Client: My target is the putative Se/S carrier protein-like domain-containing protein from Bacillota: MDESNIEKQKDFYILFHNYTEGLKLEALLKQNKIKYVISPTPRKLSSFCGMSIKYQKKDEERIAVLVKEHDIKIEGFFGI

My starting nanobody, numbered sequentially, is: AVQLQASGGGFVQPGGSLRLSCAASGFVFDYYIMGWFRQAPGKEREFVSYITASLGNTYYADSVKGRFTISRDNSKNTVYLQMNSLRAEDTATYYCAKSDGVYDARRPEEYDYWGQGTQVTVSS

Backbone model:
């Protein structure tokens, strides 16, 4: 009942261990012309790092492949 | 398409052990929280365990803490649940799930994709 009540509209964020990894990811996304926004990490998600990257869900698989190929250390992909 | 295939269930006596496996495909497994849930007949699906993507931190329901161990093998796209010291109340269908959701991975509504489940029966 409660869990079926609302179709969630989620915003999607990439979290990373530190600012250095965030800068590497930003450069990679820019190089590959993937839309992103630098965003304060949503309070609900984490205290890993105060900065996160907001992205469009449709690009997630592409980003995940790039991140793995370039060995960029991320905490993962989160929707809220 | 995301697919989650749970296996390893079966019949076991109290005090026994089972190891469940959940093979995943259709996504880059490494970067997602994976969870185990269970559902006994006539009851709501309840949280058992989850494992994070980044550091591989593990979390457990109080009822299974110390008896169950979750782990993952990213090279095999598989998450495991080692169940020791099984009790009659552990009898249920066990489900693995993938989360795109928020950080409260104990809640089943945070999981968007579910496996078919595997039956665990502990005789009394």
């Amino acid at each position: 009942m409660d869990e079926s009540n609302i179709e969630k509209q989620k915003d999607f964020y990439i979290l990373f261990h530190n600012y250095t990894e965030g800068l590497k990811l930003e450069a990679l996304l820019k190089q590959n012309k993937i839309k992103y926004v630098i965003s304060p990490t949503p309070r609900k998600l984490s205290s890993f790092c105060g900065m996160s990257i907001k992205y469009q869900k449709k690009d997630e698989e592409r980003i995940a492949v790039l991140v793995k190929e370039h060995d960029i250390k991320i905490e993962g992909f989160f929707g809220i | 398409a995301v697919q989650l295939q749970a296996s390893g269930g079966g019949f076991v006596q109290p005090g026994g052990s089972l190891r469940l496996s959940c093979a995943a495909s259709g996504f880059v497994f490494d970067y997602y929280i994976m969870g185990w849930f269970r559902q006994a007949p006539g009851k709501e699906r309840e949280f058992v365990s989850y494992i994070t993507a980044s550091l591989g931190n593990t979390y457990y329901a109080d009822s299974v803490k110390g008896r169950f161990t979750i782990s993952r093998d990213n090279s095999k796209n598989t998450v495991y649940l080692q169940m020791n010291s099984l009790r009659a109340e552990d009898t249920a269908t066990y489900y693995c799930a993938k989360s795109d959701g928020v950080y409260d991975a104990r809640r089943p509504e945070e999981y968007d994709y579910w496996g078919q489940g595997t039956q665990v029966t502990v005789s009394s």

Consultant: Every structure and outcome here is a computed prediction, with no binding measurements behind it.

Client: I only have budget for improvements. Does Y32→I/S54→R/G101→I qualify?

Consultant: It doesn't; predicted binding goes down. Binder Y32 in CDR1 hydrogen-bonds to target E60 and rests against target F77, while S54 and G101 only graze the surface. Isoleucine gives up both ring and hydroxyl, but the variant has no reliable pose to pinpoint the cause. The starting design remains the template.

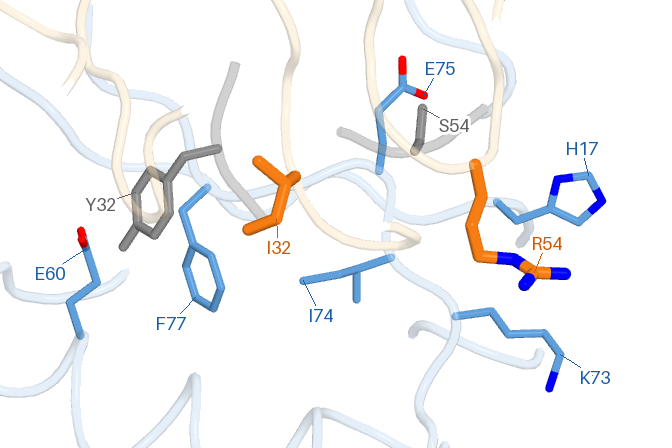
S54→R and Y32→I near target H17, E60, E75 and F77, with old side chains gray, new ones orange and target residues blue. Only one of the repeated predictions is pictured each time, with dashes for its possible hydrogen bonds; the description keeps to bonds found in a majority of the models.

Client: My colleague thinks V28→E/D100→F binds more poorly. Is that true?

Consultant: Yes, the prediction agrees. Binder V28 lies against target A64, and binder D100 forms a salt bridge with target K57. Putting charge on a nonpolar contact or removing the bridge could hurt, though the variant cannot be placed with confidence.

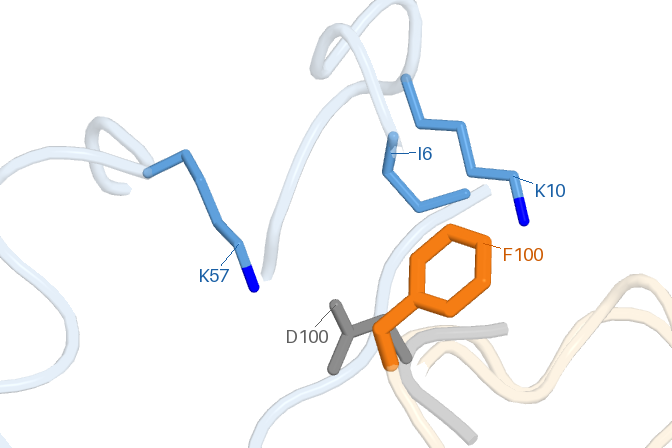
D100→F near target I6, K10 and K57.

Client: Does L55→R/D100→F/V102→I/D112→E make the association less stable?

Consultant: No, the modelled association becomes more stable. In CDR2, R55 trades leucine's contact with target H17 for packing against target F48 and a salt bridge to E75. In CDR3, F100 meets target K10 and forms a backbone hydrogen bond with target G79, while I102 stays peripheral. Binder 112 switches its bridge from target K10 to K57, apparently taking over D100's job. All four substitutions enter the template, with none isolated as the cause.

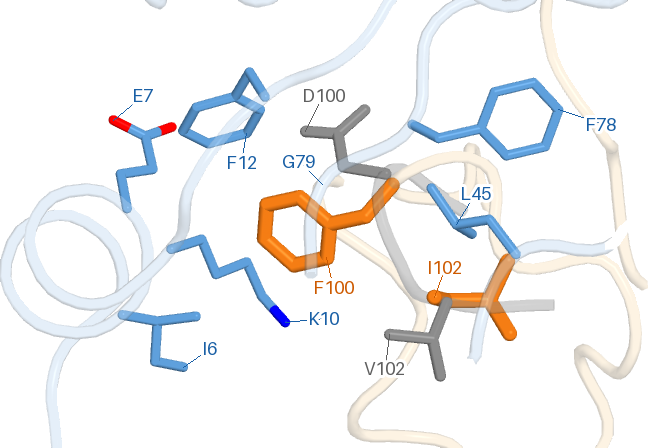
D100→F and V102→I near target K10, F12, L45, F78 and G79.

Client: Y32→F/A53→P/Y103→D: good idea or bad idea?

Consultant: Good idea; predicted affinity rises, and this becomes the template. Binder F32 still packs against target E60 and F77 without the hydroxyl's hydrogen bond, and binder K98 now pairs with that glutamate. Binder P53 reaches target F78, and binder Y31 gains a backbone bond to target F77. D103 gives up tyrosine's packing against target L45, S46 and F78 and merely brushes K44.

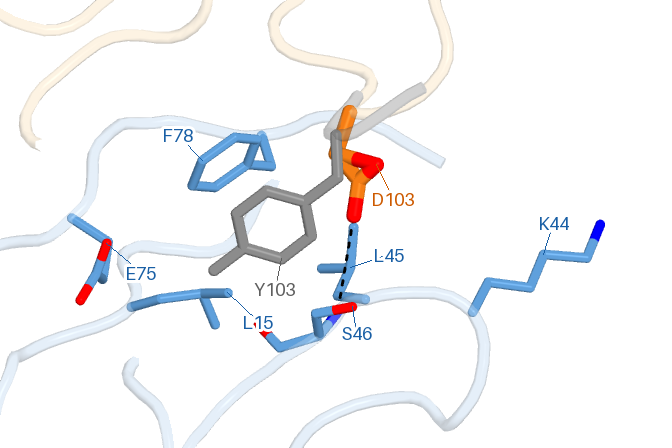
Y103→D near target K44, L45, S46 and F78.

Client: After V28→F/Y31→A/F32→Y/G101→E, does the binder attach better?

Consultant: No, it is predicted to attach far less well. Binder Y31 spreads across target A64, V67, K68, I74 and F77, with binder V28 on the same helix. Alanine cannot cover that largely nonpolar patch, making it a likely culprit, though four substitutions and no dependable pose leave this uncertain.

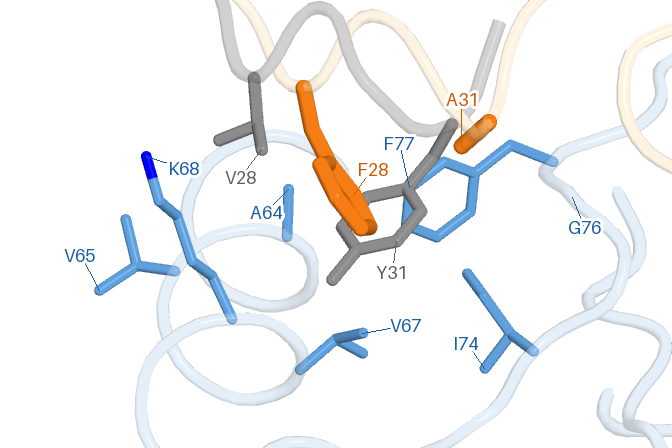
Y31→A and V28→F near target A64, V67, K68, I74 and F77.

Client: Does V28→G/S54→F/G101→S/I102→V disrupt the association?

Consultant: Yes, the computed association weakens. Glycine removes V28's packing against target A64, V65 and K68. Binder F54 exchanges a hydrogen bond to target H17 for packing there and at F48, while binder S101 makes little contact. Binder V102 gains target L45 and F78 plus a backbone bond to G79, so the losses may outweigh these additions.

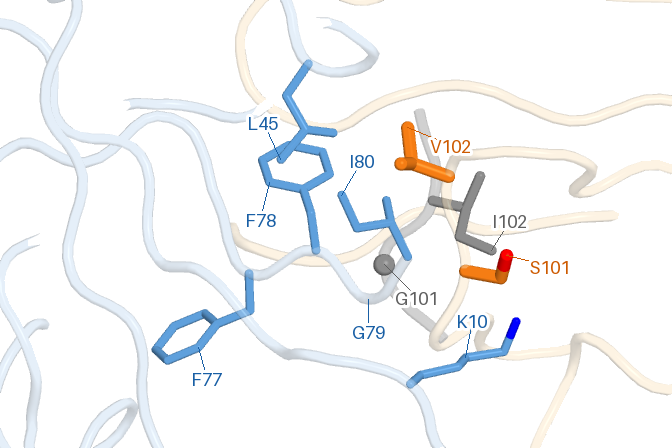
I102→V and G101→S near target K10, L45, F78 and G79.

Client: Does F27→M/G101→N/D103→E earn a place in my budget?

Consultant: It doesn't; predicted binding falls. Binder M27 and N101 stay at the fringe, and E103 forms a salt bridge with target K44. Binder F32 takes over target A64 from Y31, and binder F100 loses target K10. The new bridge seemingly cannot pay for the rearranged packing.

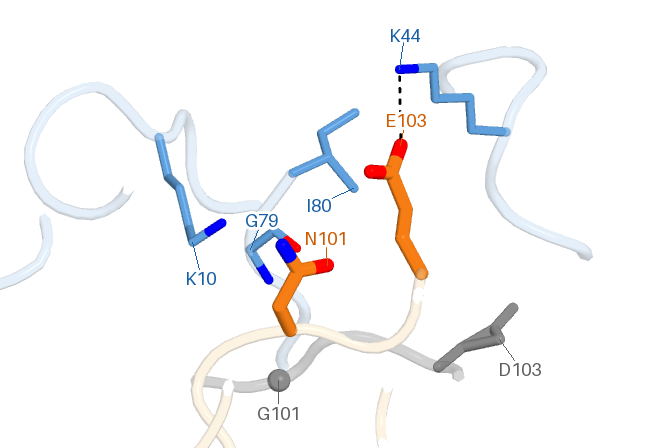
D103→E and G101→N near target K10, K44 and G79, with the old binder laid onto the new pose.

Client: My colleague expects poorer binding from P53→A/F100→G. Do you agree?

Consultant: Yes, that is the prediction. Binder 53 loses target F78, and binder 100 loses both target K10 and its backbone bond to G79. Binder K98's bridge to target E60 also goes. Both substitutions add flexibility, which may loosen the loops.

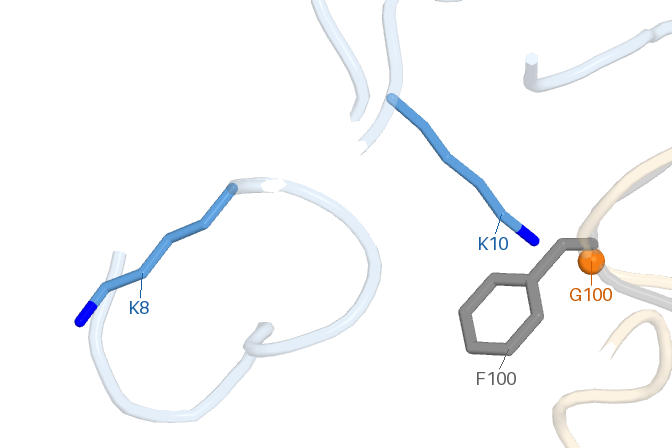
F100→G near target K8 and K10.

Client: Is the association less stable with F100→Y/E112→R?

Consultant: Yes, modelled stability drops. Binder Y100 keeps the backbone bond but shifts from target K10 to F12 and K57. Reversing the charge at binder 112 replaces the bridge to target K57 with one to E7. The original pairing may be worth more, though the added hydroxyl could also contribute.

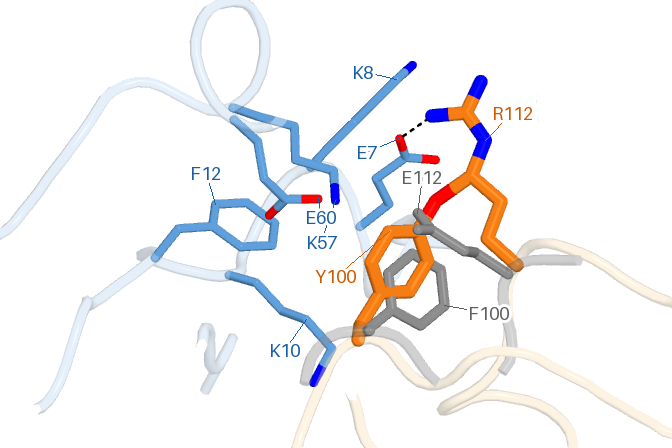
F100→Y and E112→R near target E7, K10, F12 and K57.

Client: V28→D/F100→Q/G101→H/D103→I: good or bad for binding?

Consultant: Bad; predicted binding drops sharply, and no trustworthy pose emerges. Polar residues replace binder V28 on the target helix and binder F100 against target K10, while the acid near target K44 disappears. Lost hydrophobic packing is a plausible reason.

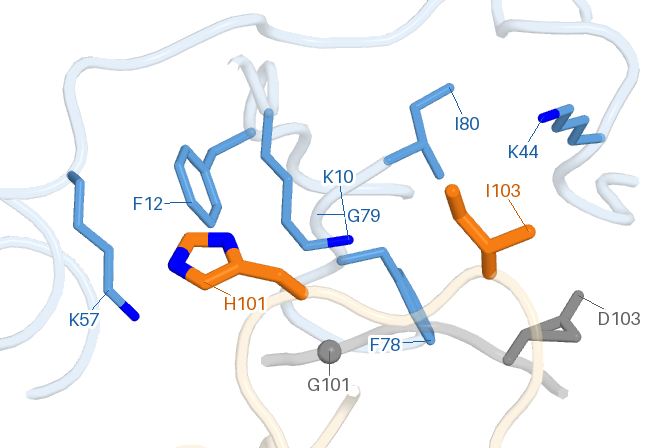
D103→I and G101→H near target K10, K44 and G79, with the variant laid onto the earlier design's pose.

Client: Does the binder attach better after F32→Y/P53→A/S54→G/I102→V?

Consultant: No, it is expected to attach much less well. Binder Y32 regains its hydrogen bond to target E60, but binder K98 loses its bridge there. A53 leaves target F78, G54 drops the bond to target H17, and V102 stays marginal. New backbone bonds from binder G54 and G101 to target E75 and G79 apparently cannot compensate.

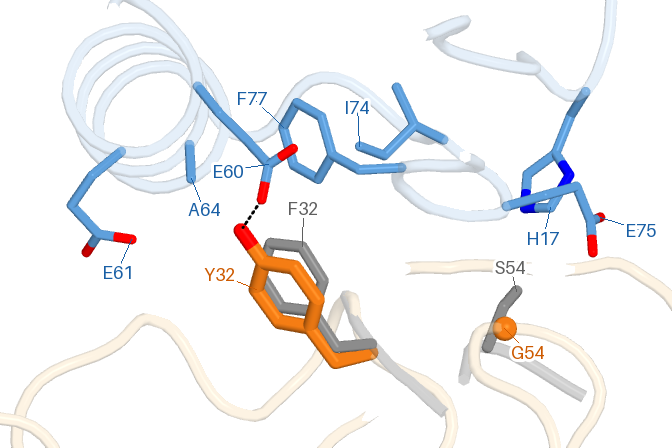
F32→Y and S54→G near target H17, E60, E75 and F77.

Client: Does S54→A/S99→A disrupt the association?

Consultant: No, predicted association is promoted, and both substitutions join the template. Binder A54 stays against target E75 without serine's bond to target H17, suggesting that bond is dispensable. Binder 99 has no lasting contact before or after. Binder D103 gains a bridge to target K10 and packing against I80, so the benefit may be indirect.

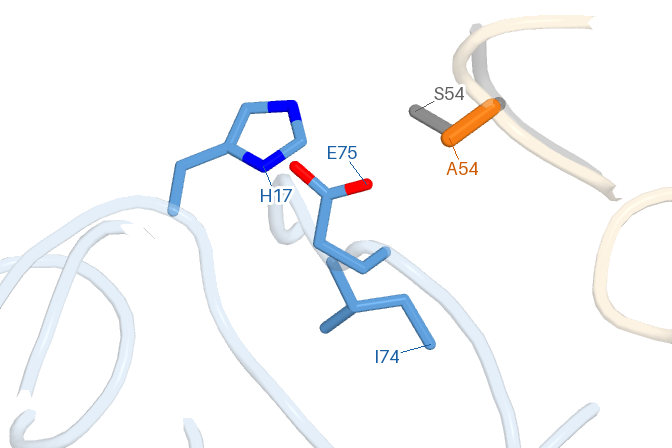
S54→A near target H17, I74 and E75.

Client: Does G101→A/D103→Y qualify for my budget?

Consultant: It doesn't; computed binding falls steeply. Binder D103 bridges target K10 and K44, whereas tyrosine only leans against K44. An acid probably suits this lysine pair better. Binder A101 scarcely meets the target, but might restrict a loop shape that glycine allows.

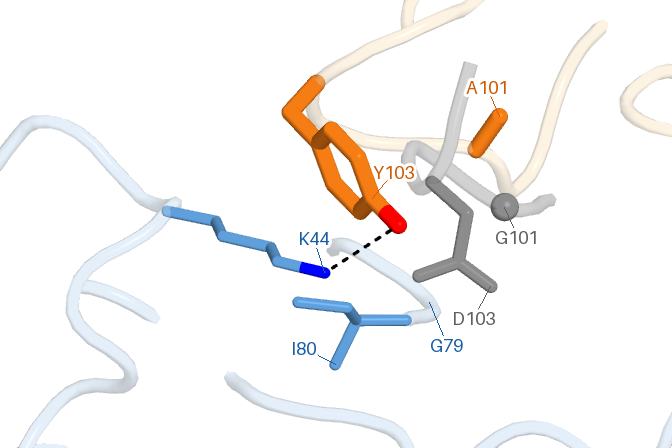
D103→Y and G101→A near target K44, G79 and I80, with the old binder laid onto the new pose.

Client: My colleague suspects G26→K/A105→L binds more poorly. Does it?

Consultant: No, it is predicted to bind more strongly and becomes the template. Binder G26 only skims target E61, and neither new residue holds a steady contact. Nearby binder V28 gains a backbone hydrogen bond to E61, but the contacts otherwise leave the gain unexplained.

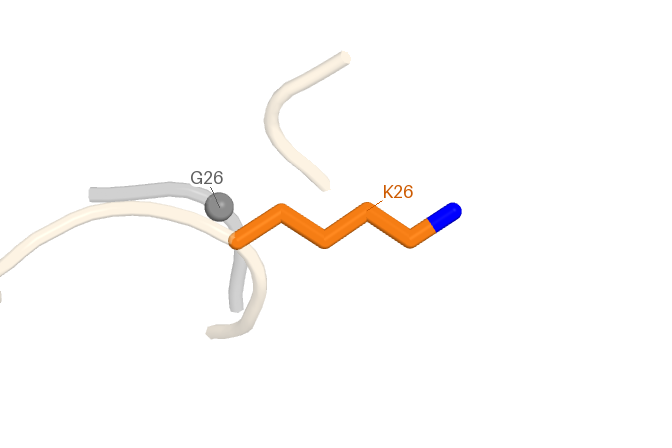
G26→K, with no target residue close enough to draw.

Client: Does P53→G/A54→S/R55→G/D103→L destabilize the association?

Consultant: Yes, the modelled association becomes far less stable. Binder S54 still meets target E75, but both glycines lose touch, erasing R55's contacts with target F48 and E75. Binder L103 packs against target K44 and I80 but cannot form salt bridges, and binder Y31 loses its backbone bond. Removing charge pairs from two loops probably contributes.

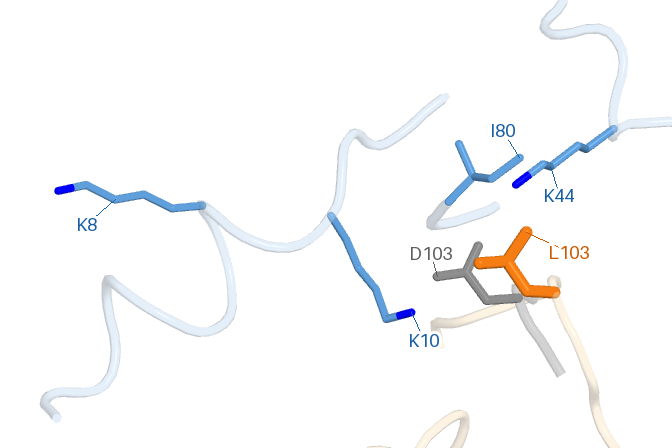
D103→L near target K10, K44 and I80.

Client: F32→M/I102→Q: good idea or bad?

Consultant: Bad idea; predicted binding drops. Binder M32 retains target E60 and F77, while binder Q102 retains target L45, I80 and the G79 bond and adds F78. The contacts don't explain the drop; flexible methionine or polar glutamine may fit these surfaces less well.

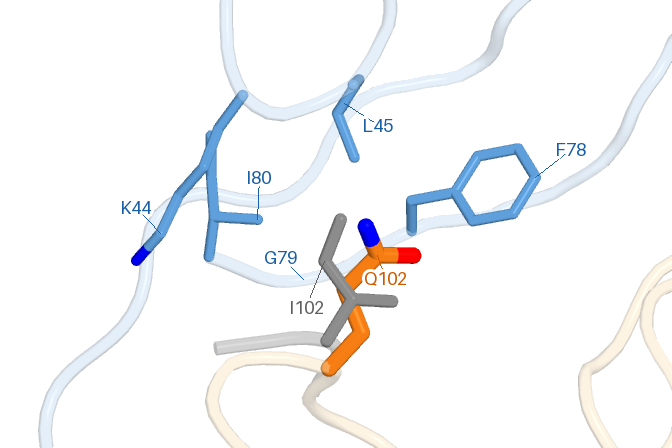
I102→Q near target L45, F78, G79 and I80.

Client: Which design is best overall?

Consultant: The template carrying G26→K/Y32→F/A53→P/S54→A/L55→R/S99→A/D100→F/V102→I/Y103→D/A105→L/D112→E, with a confident modelled interface and far better predicted binding than the start: AVQLQASGGGFVQPGGSLRLSCAASKFVFDYFIMGWFRQAPGKEREFVSYITPARGNTYYADSVKGRFTISRDNSKNTVYLQMNSLRAEDTATYYCAKAFGIDDLRRPEEYEYWGQGTQVTVSS

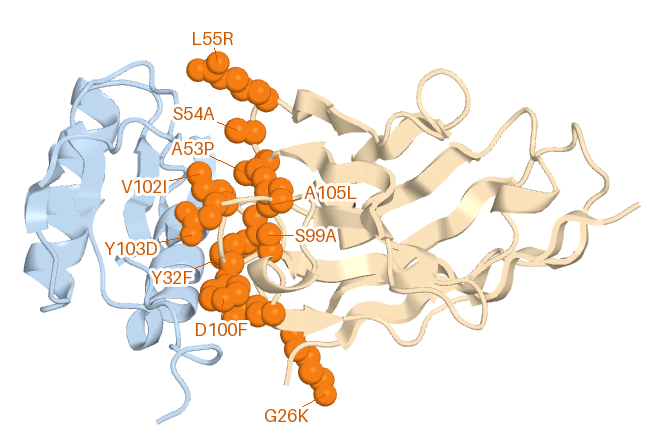
The final complex, target pale blue and binder pale orange, with side chains that differ from the start as orange spheres.

Client: What does this target want from a binder?

Consultant: The predictions favor nonpolar and aromatic packing from binder V28, Y31 and F32 across the target helix around A64 and neighboring F77. They also favor hydrophobic binder F100 and I102, which, with Y31, form backbone bonds to the target strand at F77 and G79.

Around that core they favor complementary charges: binder D30 with target K68, R55 with target E75, K98 with target E60, D103 with target K10 and K44, and E112 with target K57. Proline at binder 53 and alanine at 54 also accompany gains.

Avoid stripping side chains from these contacts, reversing the charge at binder 112 or replacing D103, even with glutamate. Every trial altering binder V28 or G101 also fares worse, although substitutions always come in groups, so each single-position preference remains an inference.